Client: A phenylalanine on a helix of the bacterial Clp protease adaptor ClpS sits at the heart of my site, with all three CDR loops of my nanobody gathered around it.

The target is: MSSHTIEKPRTGPPGGGLGGQWRVIVRNDDHNTFDGVAHALARYIPGINVDRGLQFADQIHRCGLAIVWSGHQEAAELYWDQLHGAGLTMAPLEQG

The starting nanobody is: EVQLVESGGGLVQPGGSLTLSCAASGFTVGTNIMAWYRQAPGKKRELVAYIIGEDLTMYMDSVKGRFTISRDNAKNSVYLQMNSLRAEDTAVYYCAKARLRIGDLDAAENAYWGQGTLVTVSS

Folding the sequences together gives this model.
């Protein structure tokens, strides 16, 4: 099901010192596999190979979530949409 | 075609050690999640340990500190070093190319299994 959580987070205060980058966050769920998460990340997120994707899947399992990419809003929106479309469980985009 | 061949099982006294080996063919162990499972008589198969990525490992609580999973990518093989063995470790041990769900490690999906190697811990 498409998520109403695709809504872009609002920007924080200008120059807040915590960054101006948007974070793409994947959450744990009861249906995706380590392999599935790893291949989706490697396919859509630049700089992630399958080995790094497996590390993210383990972090998601152990910690409940992982920040898989951070950067410009337009790119974060694209990656969010792609990962969501691949079946991953996504937190709403947030500015970090 | 995926094949997994376990070896190294046997009879050992409590407190003893064994090294189990798993030779894999048809895929590369280094780019897959590899796991050891075990099944004691009358019990369901349970996860013992897995190795993922470069050296991320997980162990069930009852074997932490006693068992070590490792792999040798050059030999395309996975190992389980079992130390301080106890009677309750008696089981058939299986190597698996696992498709682990991020929410439930025991619910392996479409896993490939070897035929198993028997470990008996008895005085």
């Amino acid at each position: 099901m498409s998520s109403h959580t695709i809504e872009k987070p609002r920007t924080g205060p200008p120059g807040g010192g915590l960054g101006g980058q948007w974070r793409v966050i994947v959450r744990n769920d009861d249906h995706n596999t380590f392999d599935g998460v790893a291949h989706a990340l490697a396919r859509y997120i630049p700089g992630i190979n399958v080995d790094r994707g497996l590390q993210f899947a383990d972090q998601i399992h152990r910690c409940g979530l992982a920040i898989v990419w951070s950067g410009h809003q337009e790119a974060a929106e694209l990656y969010w949409d792609q990962l969501h479309g691949a079946g991953l469980t996504m937190a709403p985009l947030e500015q970090g | 075609e995926v094949q997994l061949v376990e070896s190294g099982g046997g009879l050992v006294q409590p407190g003893g050690s064994l090294t189990l080996s798993c030779a894999a063919s048809g895929f590369t162990v280094g780019t897959n999640i590899m796991a050891w499972y075990r099944q004691a008589p009358g019990k369901k198969r349970e996860l013992v340990a897995y190795i993922i990525g470069e050296d991320l490992t997980m162990y069930m609580d009852s074997v932490k500190g006693r068992f070590t999973i490792s792999r040798d990518n050059a030999k395309n093989s996975v190992y389980l070093q079992m130390n301080s063995l106890r009677a309750e470790d008696t089981a058939v041990y299986y190597c698996a190319k696992a498709r682990l769900r991020i929410g439930d490690l025991d619910a392996a999906e479409n896993a490939y299994w070897g035929q198993g190697t028997l470990v008996t811990v008895s005085s």

Consultant: That is target F34, numbering each chain sequentially rather than by an antibody scheme. Every structure and binding outcome here is a computed prediction, not a measurement.

Client: Binder I102, in CDR3, nestles against target N28, D29, N32, F34 and V37, with backbone hydrogen bonds to N32 and H61. Would I102D be a stronger or a weaker candidate?

Consultant: Far weaker, the predictions suggest, with no reliable binding mode. Burying a charge beside target F34 and V37, close to the acidic D29, is probably costly.

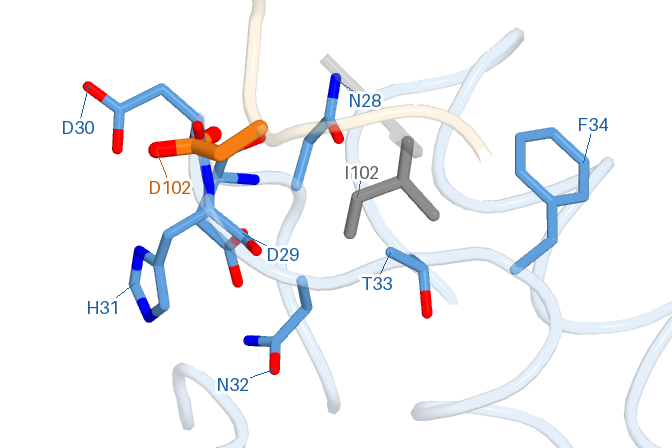
I102D is overlaid on the earlier pose near target N28 through F34, with the old side chain gray, the new one orange and target residues blue. Dashes in these pictures mark polar contacts in a single prediction; the text counts only contacts that most of the models share.

Client: In CDR3, L100 lies against target F34 and shares a backbone hydrogen bond with it, and I102 fills its pocket. A98 grazes target D35, while R101 skims D30, N32, T33 and F34. Briefly, how does A98H/L100T/R101E/I102Y change binding?

Consultant: It is predicted to erode binding badly. The mutant cannot be placed with confidence, and the blame cannot be divided among four edits.

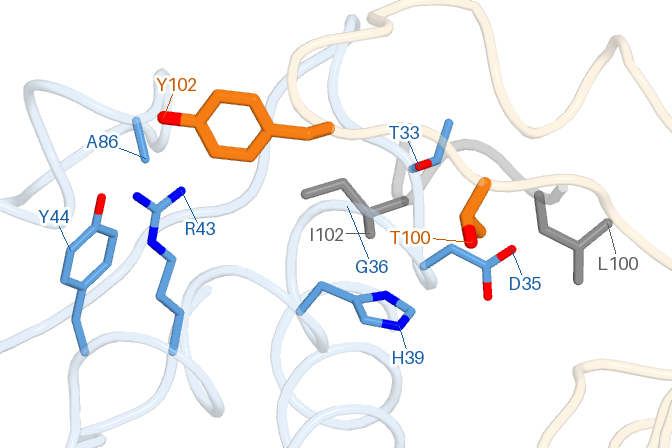
I102Y and L100T are overlaid on the earlier pose, with target residues including T33, D35 and H39.

Client: Binder L56 rests on target Q55 and D58, L100 on F34, and L105 on F34 and H61, while E109 just reaches T33. What's L56V/L100I/L105D/E109Y likely to do to binding?

Consultant: The expectation is a sharp drop, and no dependable complex emerges. Aspartate may suit the ring of target F34 poorly, though any of the other edits could contribute.

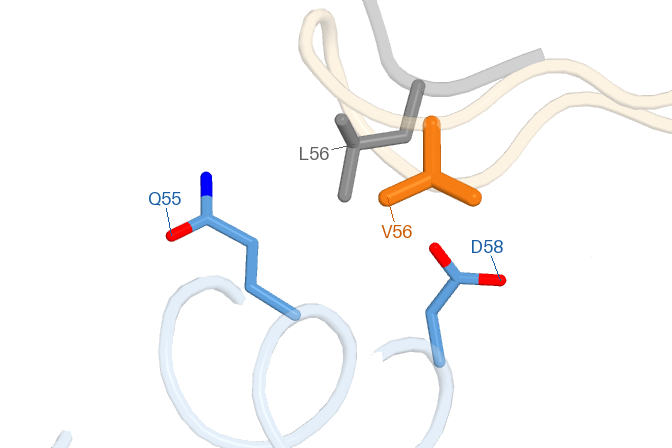
L56V is overlaid on the earlier pose beside target Q55 and D58.

Client: Binder I33 and I52 both touch target F34 and L54, I102 occupies the pocket, and L105 covers F34 and H61. Does I33M/I52S/I102V/L105N hold the target more firmly than the running best does?

Consultant: No, much less firmly by prediction, and its placement is uncertain. All four positions border target F34 and three lose hydrophobic bulk, which plausibly loosens the fit around that ring.

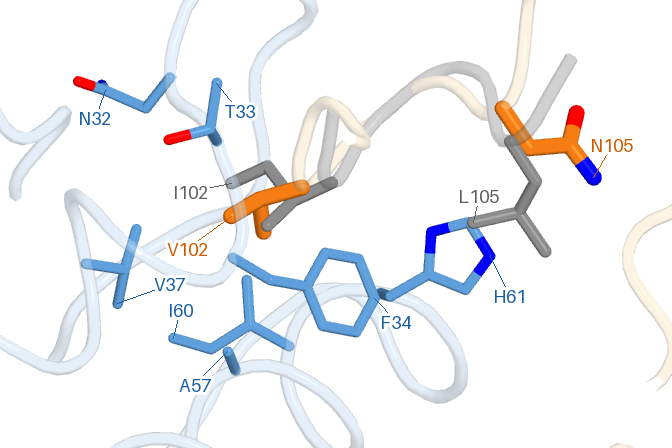
I102V and L105N appear with target residues including F34, V37 and H61.

Client: Could I33W/I102V weaken the interaction? It changes just two of those isoleucines, one against target F34 and L54 and one in the pocket.

Consultant: Yes, it is expected to weaken it greatly, leaving no convincing arrangement. Tryptophan may crowd the interface, valine may underfill the pocket, or both.

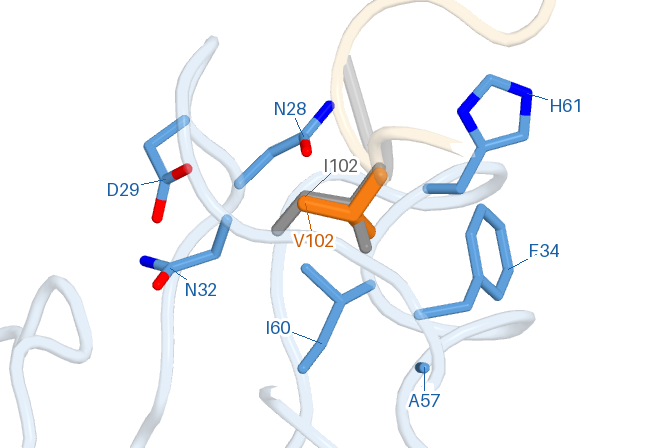
I102V appears with target residues including N28, F34 and H61.

Client: Binder G53 brushes target D51 and L54, and E109 brushes T33. G103, next to the pocket residue I102, makes a backbone hydrogen bond with target D29. Would G53R/I102Y/G103L/E109T be stronger or weaker?

Consultant: Much weaker, it seems, with no trustworthy modelled complex. The glycines may allow turns that larger residues resist, and tyrosine may not fit the pocket, but these effects are not separated.

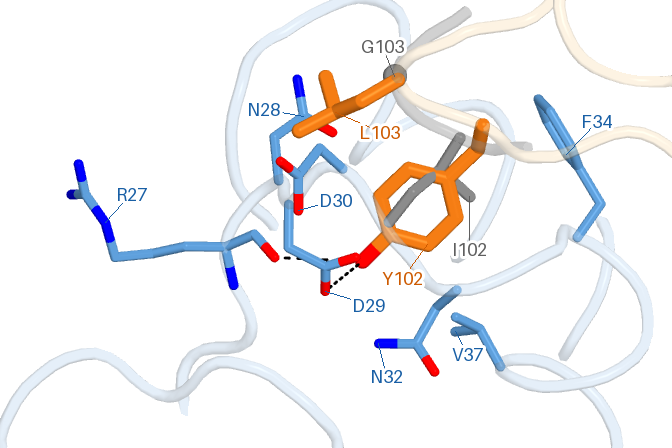
I102Y and G103L appear with target residues including R27, D29 and F34.

Client: Binder Y50, in CDR2, hydrogen-bonds to target D58. How does Y50I change binding?

Consultant: It erodes predicted binding, plainly though less drastically. I50 keeps no consistent contact with the target, presumably because it lacks both the reach and the hydroxyl that let tyrosine engage the carboxylate.

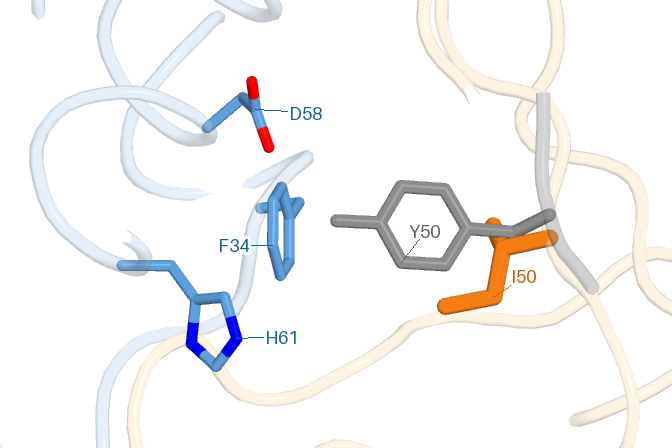
Y50I appears with target F34, D58 and H61.

Client: Binder A98 has only that glancing contact with target D35. What's A98H likely to do on its own?

Consultant: Likely diminish binding severely, as the prediction finds no settled pose. So faint a contact doesn't explain that; perhaps the base of CDR3 needs a small residue. This edit might be enough to account for the earlier mutant containing it.

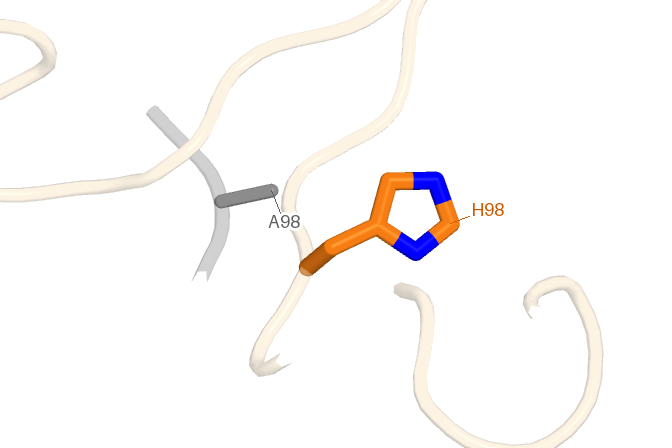
A98H is shown with no target residue close enough to be drawn.

Client: Binder L100 meets target F34 through both side chain and backbone. I'm curious whether L100H leaves the target bound more firmly.

Consultant: No, far less firmly in the prediction, with no clear docking position. Histidine could in principle make the same backbone bond, so the likelier problem is a polar ring replacing leucine against the phenylalanine.

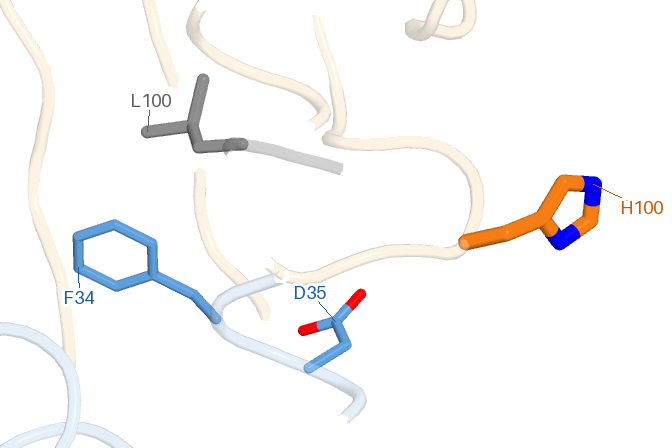
L100H is overlaid on the earlier pose beside target F34 and D35.

Client: Binder I52, in CDR2, sits on target F34 and L54. Could I52F weaken the interaction?

Consultant: Unlikely; predicted binding stays similar. F52 keeps target L54 but loses F34, while binder L56 picks up L54 and binder R99 touches and hydrogen-bonds to T33. The gains may offset the loss, and the starting design remains the running best.

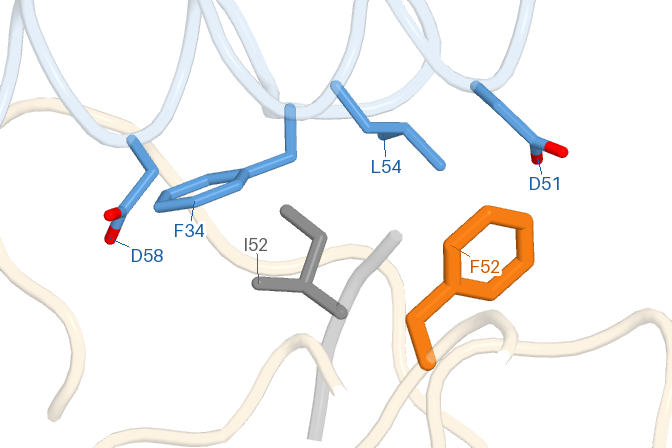
I52F appears with target F34, D51, L54 and D58.

Client: I52L/I102F changes that same neighbor of target F34 and L54, along with the pocket isoleucine. Stronger or weaker?

Consultant: Stronger, the predictions suggest, and it becomes the running best. L52 retains both contacts. F102 keeps the backbone bond to target N32 and now presses against A57, I60 and H61, though it gives up N28 and the bond to H61. Binder R99 and R101 gain hydrogen bonds to target T33 and H31 respectively, while G103 loses its bond to D29. A fuller pocket may help, but neither edit is tested alone.

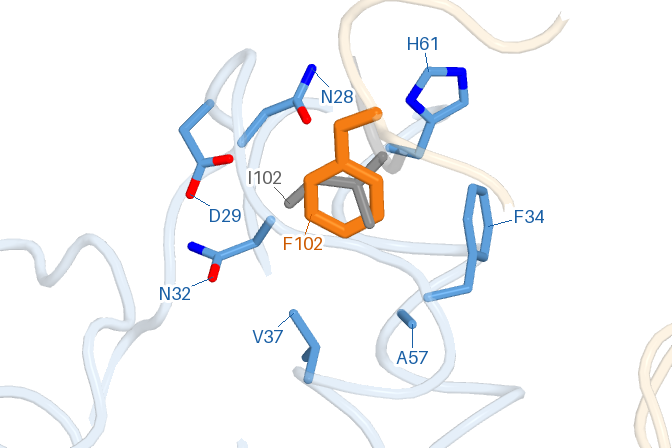
I102F appears with target residues including F34, V37, A57 and H61.

Client: In that design, binder I33 touches target F34 and L54, and L105 touches H61. Binder E54 only skims target Q55, as G103 does D29 and D30. How does I33Y/E54S/G103K/L105N change binding?

Consultant: It erodes computed binding heavily, and no credible pose remains. Crowding at binder position 33, a less flexible turn or lost hydrophobic contact could each be responsible.

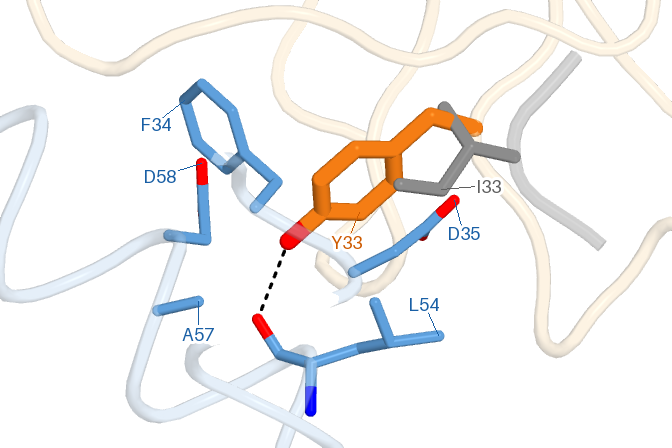
I33Y appears with target residues including F34, L54 and D58.

Client: Binder G30 has no lasting contact, M58 leans on target R62, F102 fills the pocket and L105 meets H61. What's G30R/M58S/F102I/L105I likely to do?

Consultant: Likely enhance binding, by prediction, so all four edits carry forward. R30 forms a salt bridge with target D51, I105 touches F34 as well as H61, and S58 merely grazes D58. The restored I102 makes backbone bonds to target N28, N32 and H61, and G103 regains D29, though R99 loses its bond to T33. The charge pair is an appealing explanation, but it isn't isolated, and this doesn't show that isoleucine beats phenylalanine.

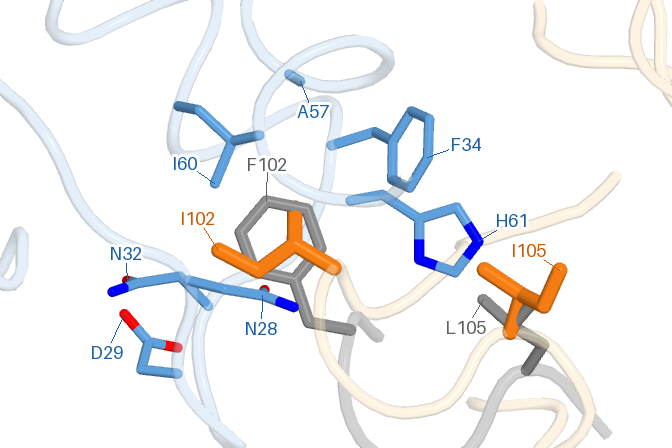
F102I and L105I appear with target residues including N28, F34 and H61.

Client: Binder R101 now hydrogen-bonds to the backbone of target H31. Does R101Y leave the target bound more firmly than the running best does?

Consultant: Yes, more firmly as modelled, making it the new running best. Y101 lies against target H31 and T33. This single edit earns the credit, probably because a broad ring covers that patch better than a flexible arginine.

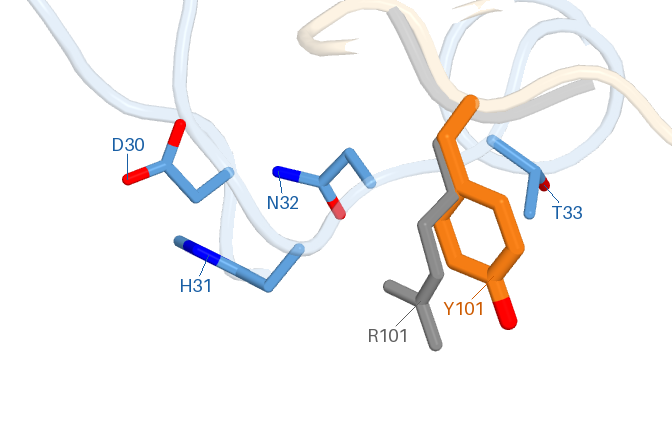
R101Y appears with target D30, H31, N32 and T33.

Client: Binder I33 contacts target F34 and L54, L56 contacts Q55 and D58, R99 rests on T33, and L100 still holds F34. Could I33L/L56H/R99Y/L100N weaken the interaction?

Consultant: Yes, a large loss is predicted, with no well-defined complex. A polar residue at binder position 100 is a reasonable suspect given L100H, although three other contacts change too.

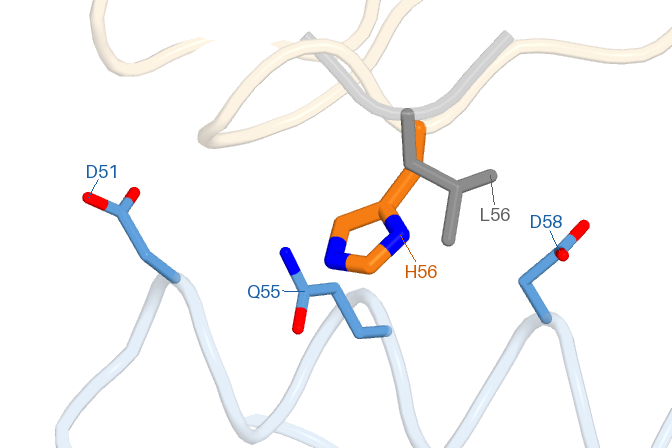
L56H is overlaid on the earlier pose beside target D51, Q55 and D58.

Client: Take R99Y/I102Y, with binder R99 on target T33 and I102 now reaching A57 as well as its original pocket partners. Would it be stronger or weaker?

Consultant: Far weaker, it seems from the prediction, which cannot place it reliably. Every mutant containing I102Y fares badly, whereas phenylalanine is accommodated, so the pocket may reject the hydroxyl. Still, I102Y never comes alone, and R99Y also appears in the previous mutant.

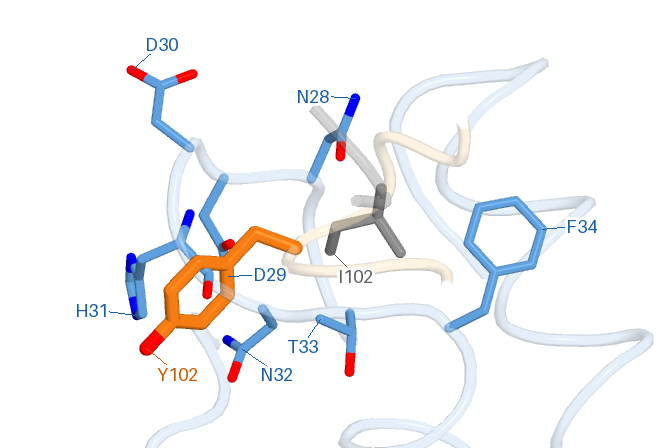
I102Y is overlaid on the earlier pose near target N28 through F34.

Client: Binder R30 pairs with target D51, and Y101 covers H31 and T33. How does R30Y/Y101H change binding?

Consultant: It erodes predicted binding steeply. Y30 hardly reaches target D51, and H101 keeps T33 but loses H31. Binder Y50 and E54 also lose their packing against target D58 and D51 respectively. Losing the salt bridge and shrinking the ring may both matter.

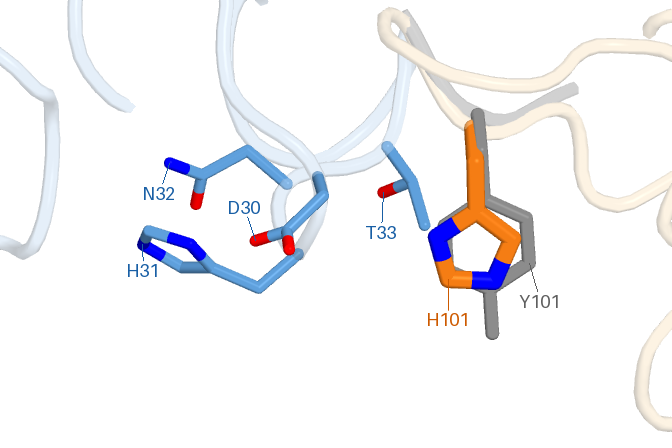
Y101H appears with target D30, H31, N32 and T33.

Client: Binder E54 sits against target D51, a like charge. I33 touches target F34 and L54, Y101 touches H31 and T33, and I105 touches F34 and H61. What's I33H/E54Y/Y101W/I105H likely to do?

Consultant: Likely diminish binding greatly, with no secure computed pose. Any relief of charge repulsion may be outweighed by two polar histidines beside target F34, or by the bulkier tryptophan.

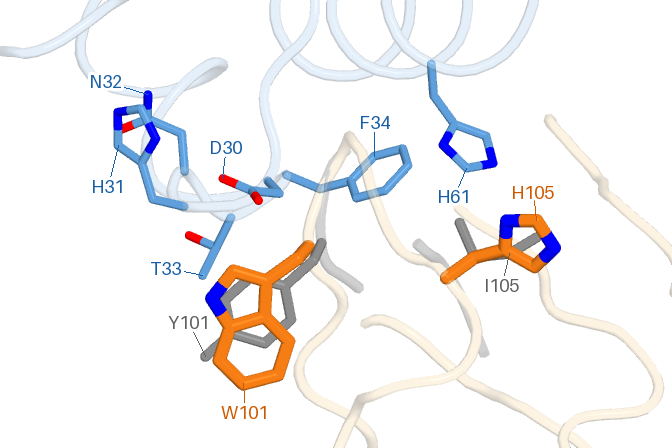
Y101W and I105H appear with target residues including H31, T33, F34 and H61.

Client: Which design comes out best overall?

Consultant: The one carrying G30R/I52L/M58S/R101Y/L105I, with position 102 back at isoleucine. It is predicted to bind far better than the start, and its interface is modelled with confidence.

Its sequence is: EVQLVESGGGLVQPGGSLTLSCAASGFTVRTNIMAWYRQAPGKKRELVAYILGEDLTSYMDSVKGRFTISRDNAKNSVYLQMNSLRAEDTAVYYCAKARLYIGDIDAAENAYWGQGTLVTVSS

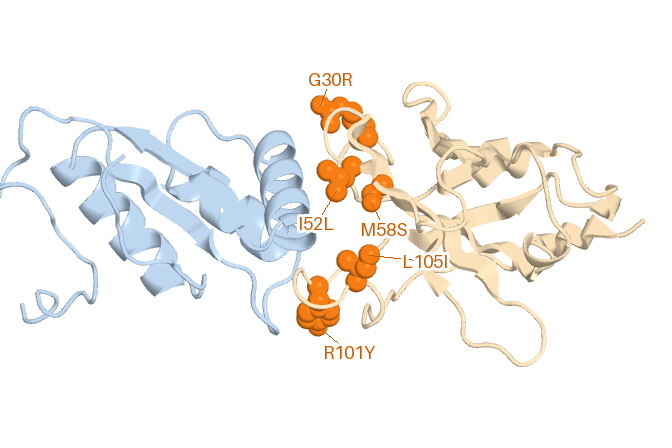
The whole final complex shows the target in pale blue and the binder in pale orange, with side chains that differ from the start as orange spheres.

Client: So what does this target want from a binder?

Consultant: The predictions favor a hydrophobic collar around target F34, supplied by binder I33, L52, L100 and I105, with L56 nearby on target Q55 and D58. They favor isoleucine or phenylalanine in the pocket at binder position 102, and a CDR3 backbone that hydrogen-bonds to target N32 and F34, with G103 adding N28 and D29 in the best design. At the rim, they favor binder Y50 bonding to target D58, Y101 lying on H31 and T33, and probably R30 pairing with D51.

They argue against aspartate at binder position 102, histidine at 98 or 100, and trading Y50 for isoleucine. Tyrosine at 102, aromatic rings at 33, polar residues at 105 and replacements for G103 also look risky, though that evidence comes only from combined edits.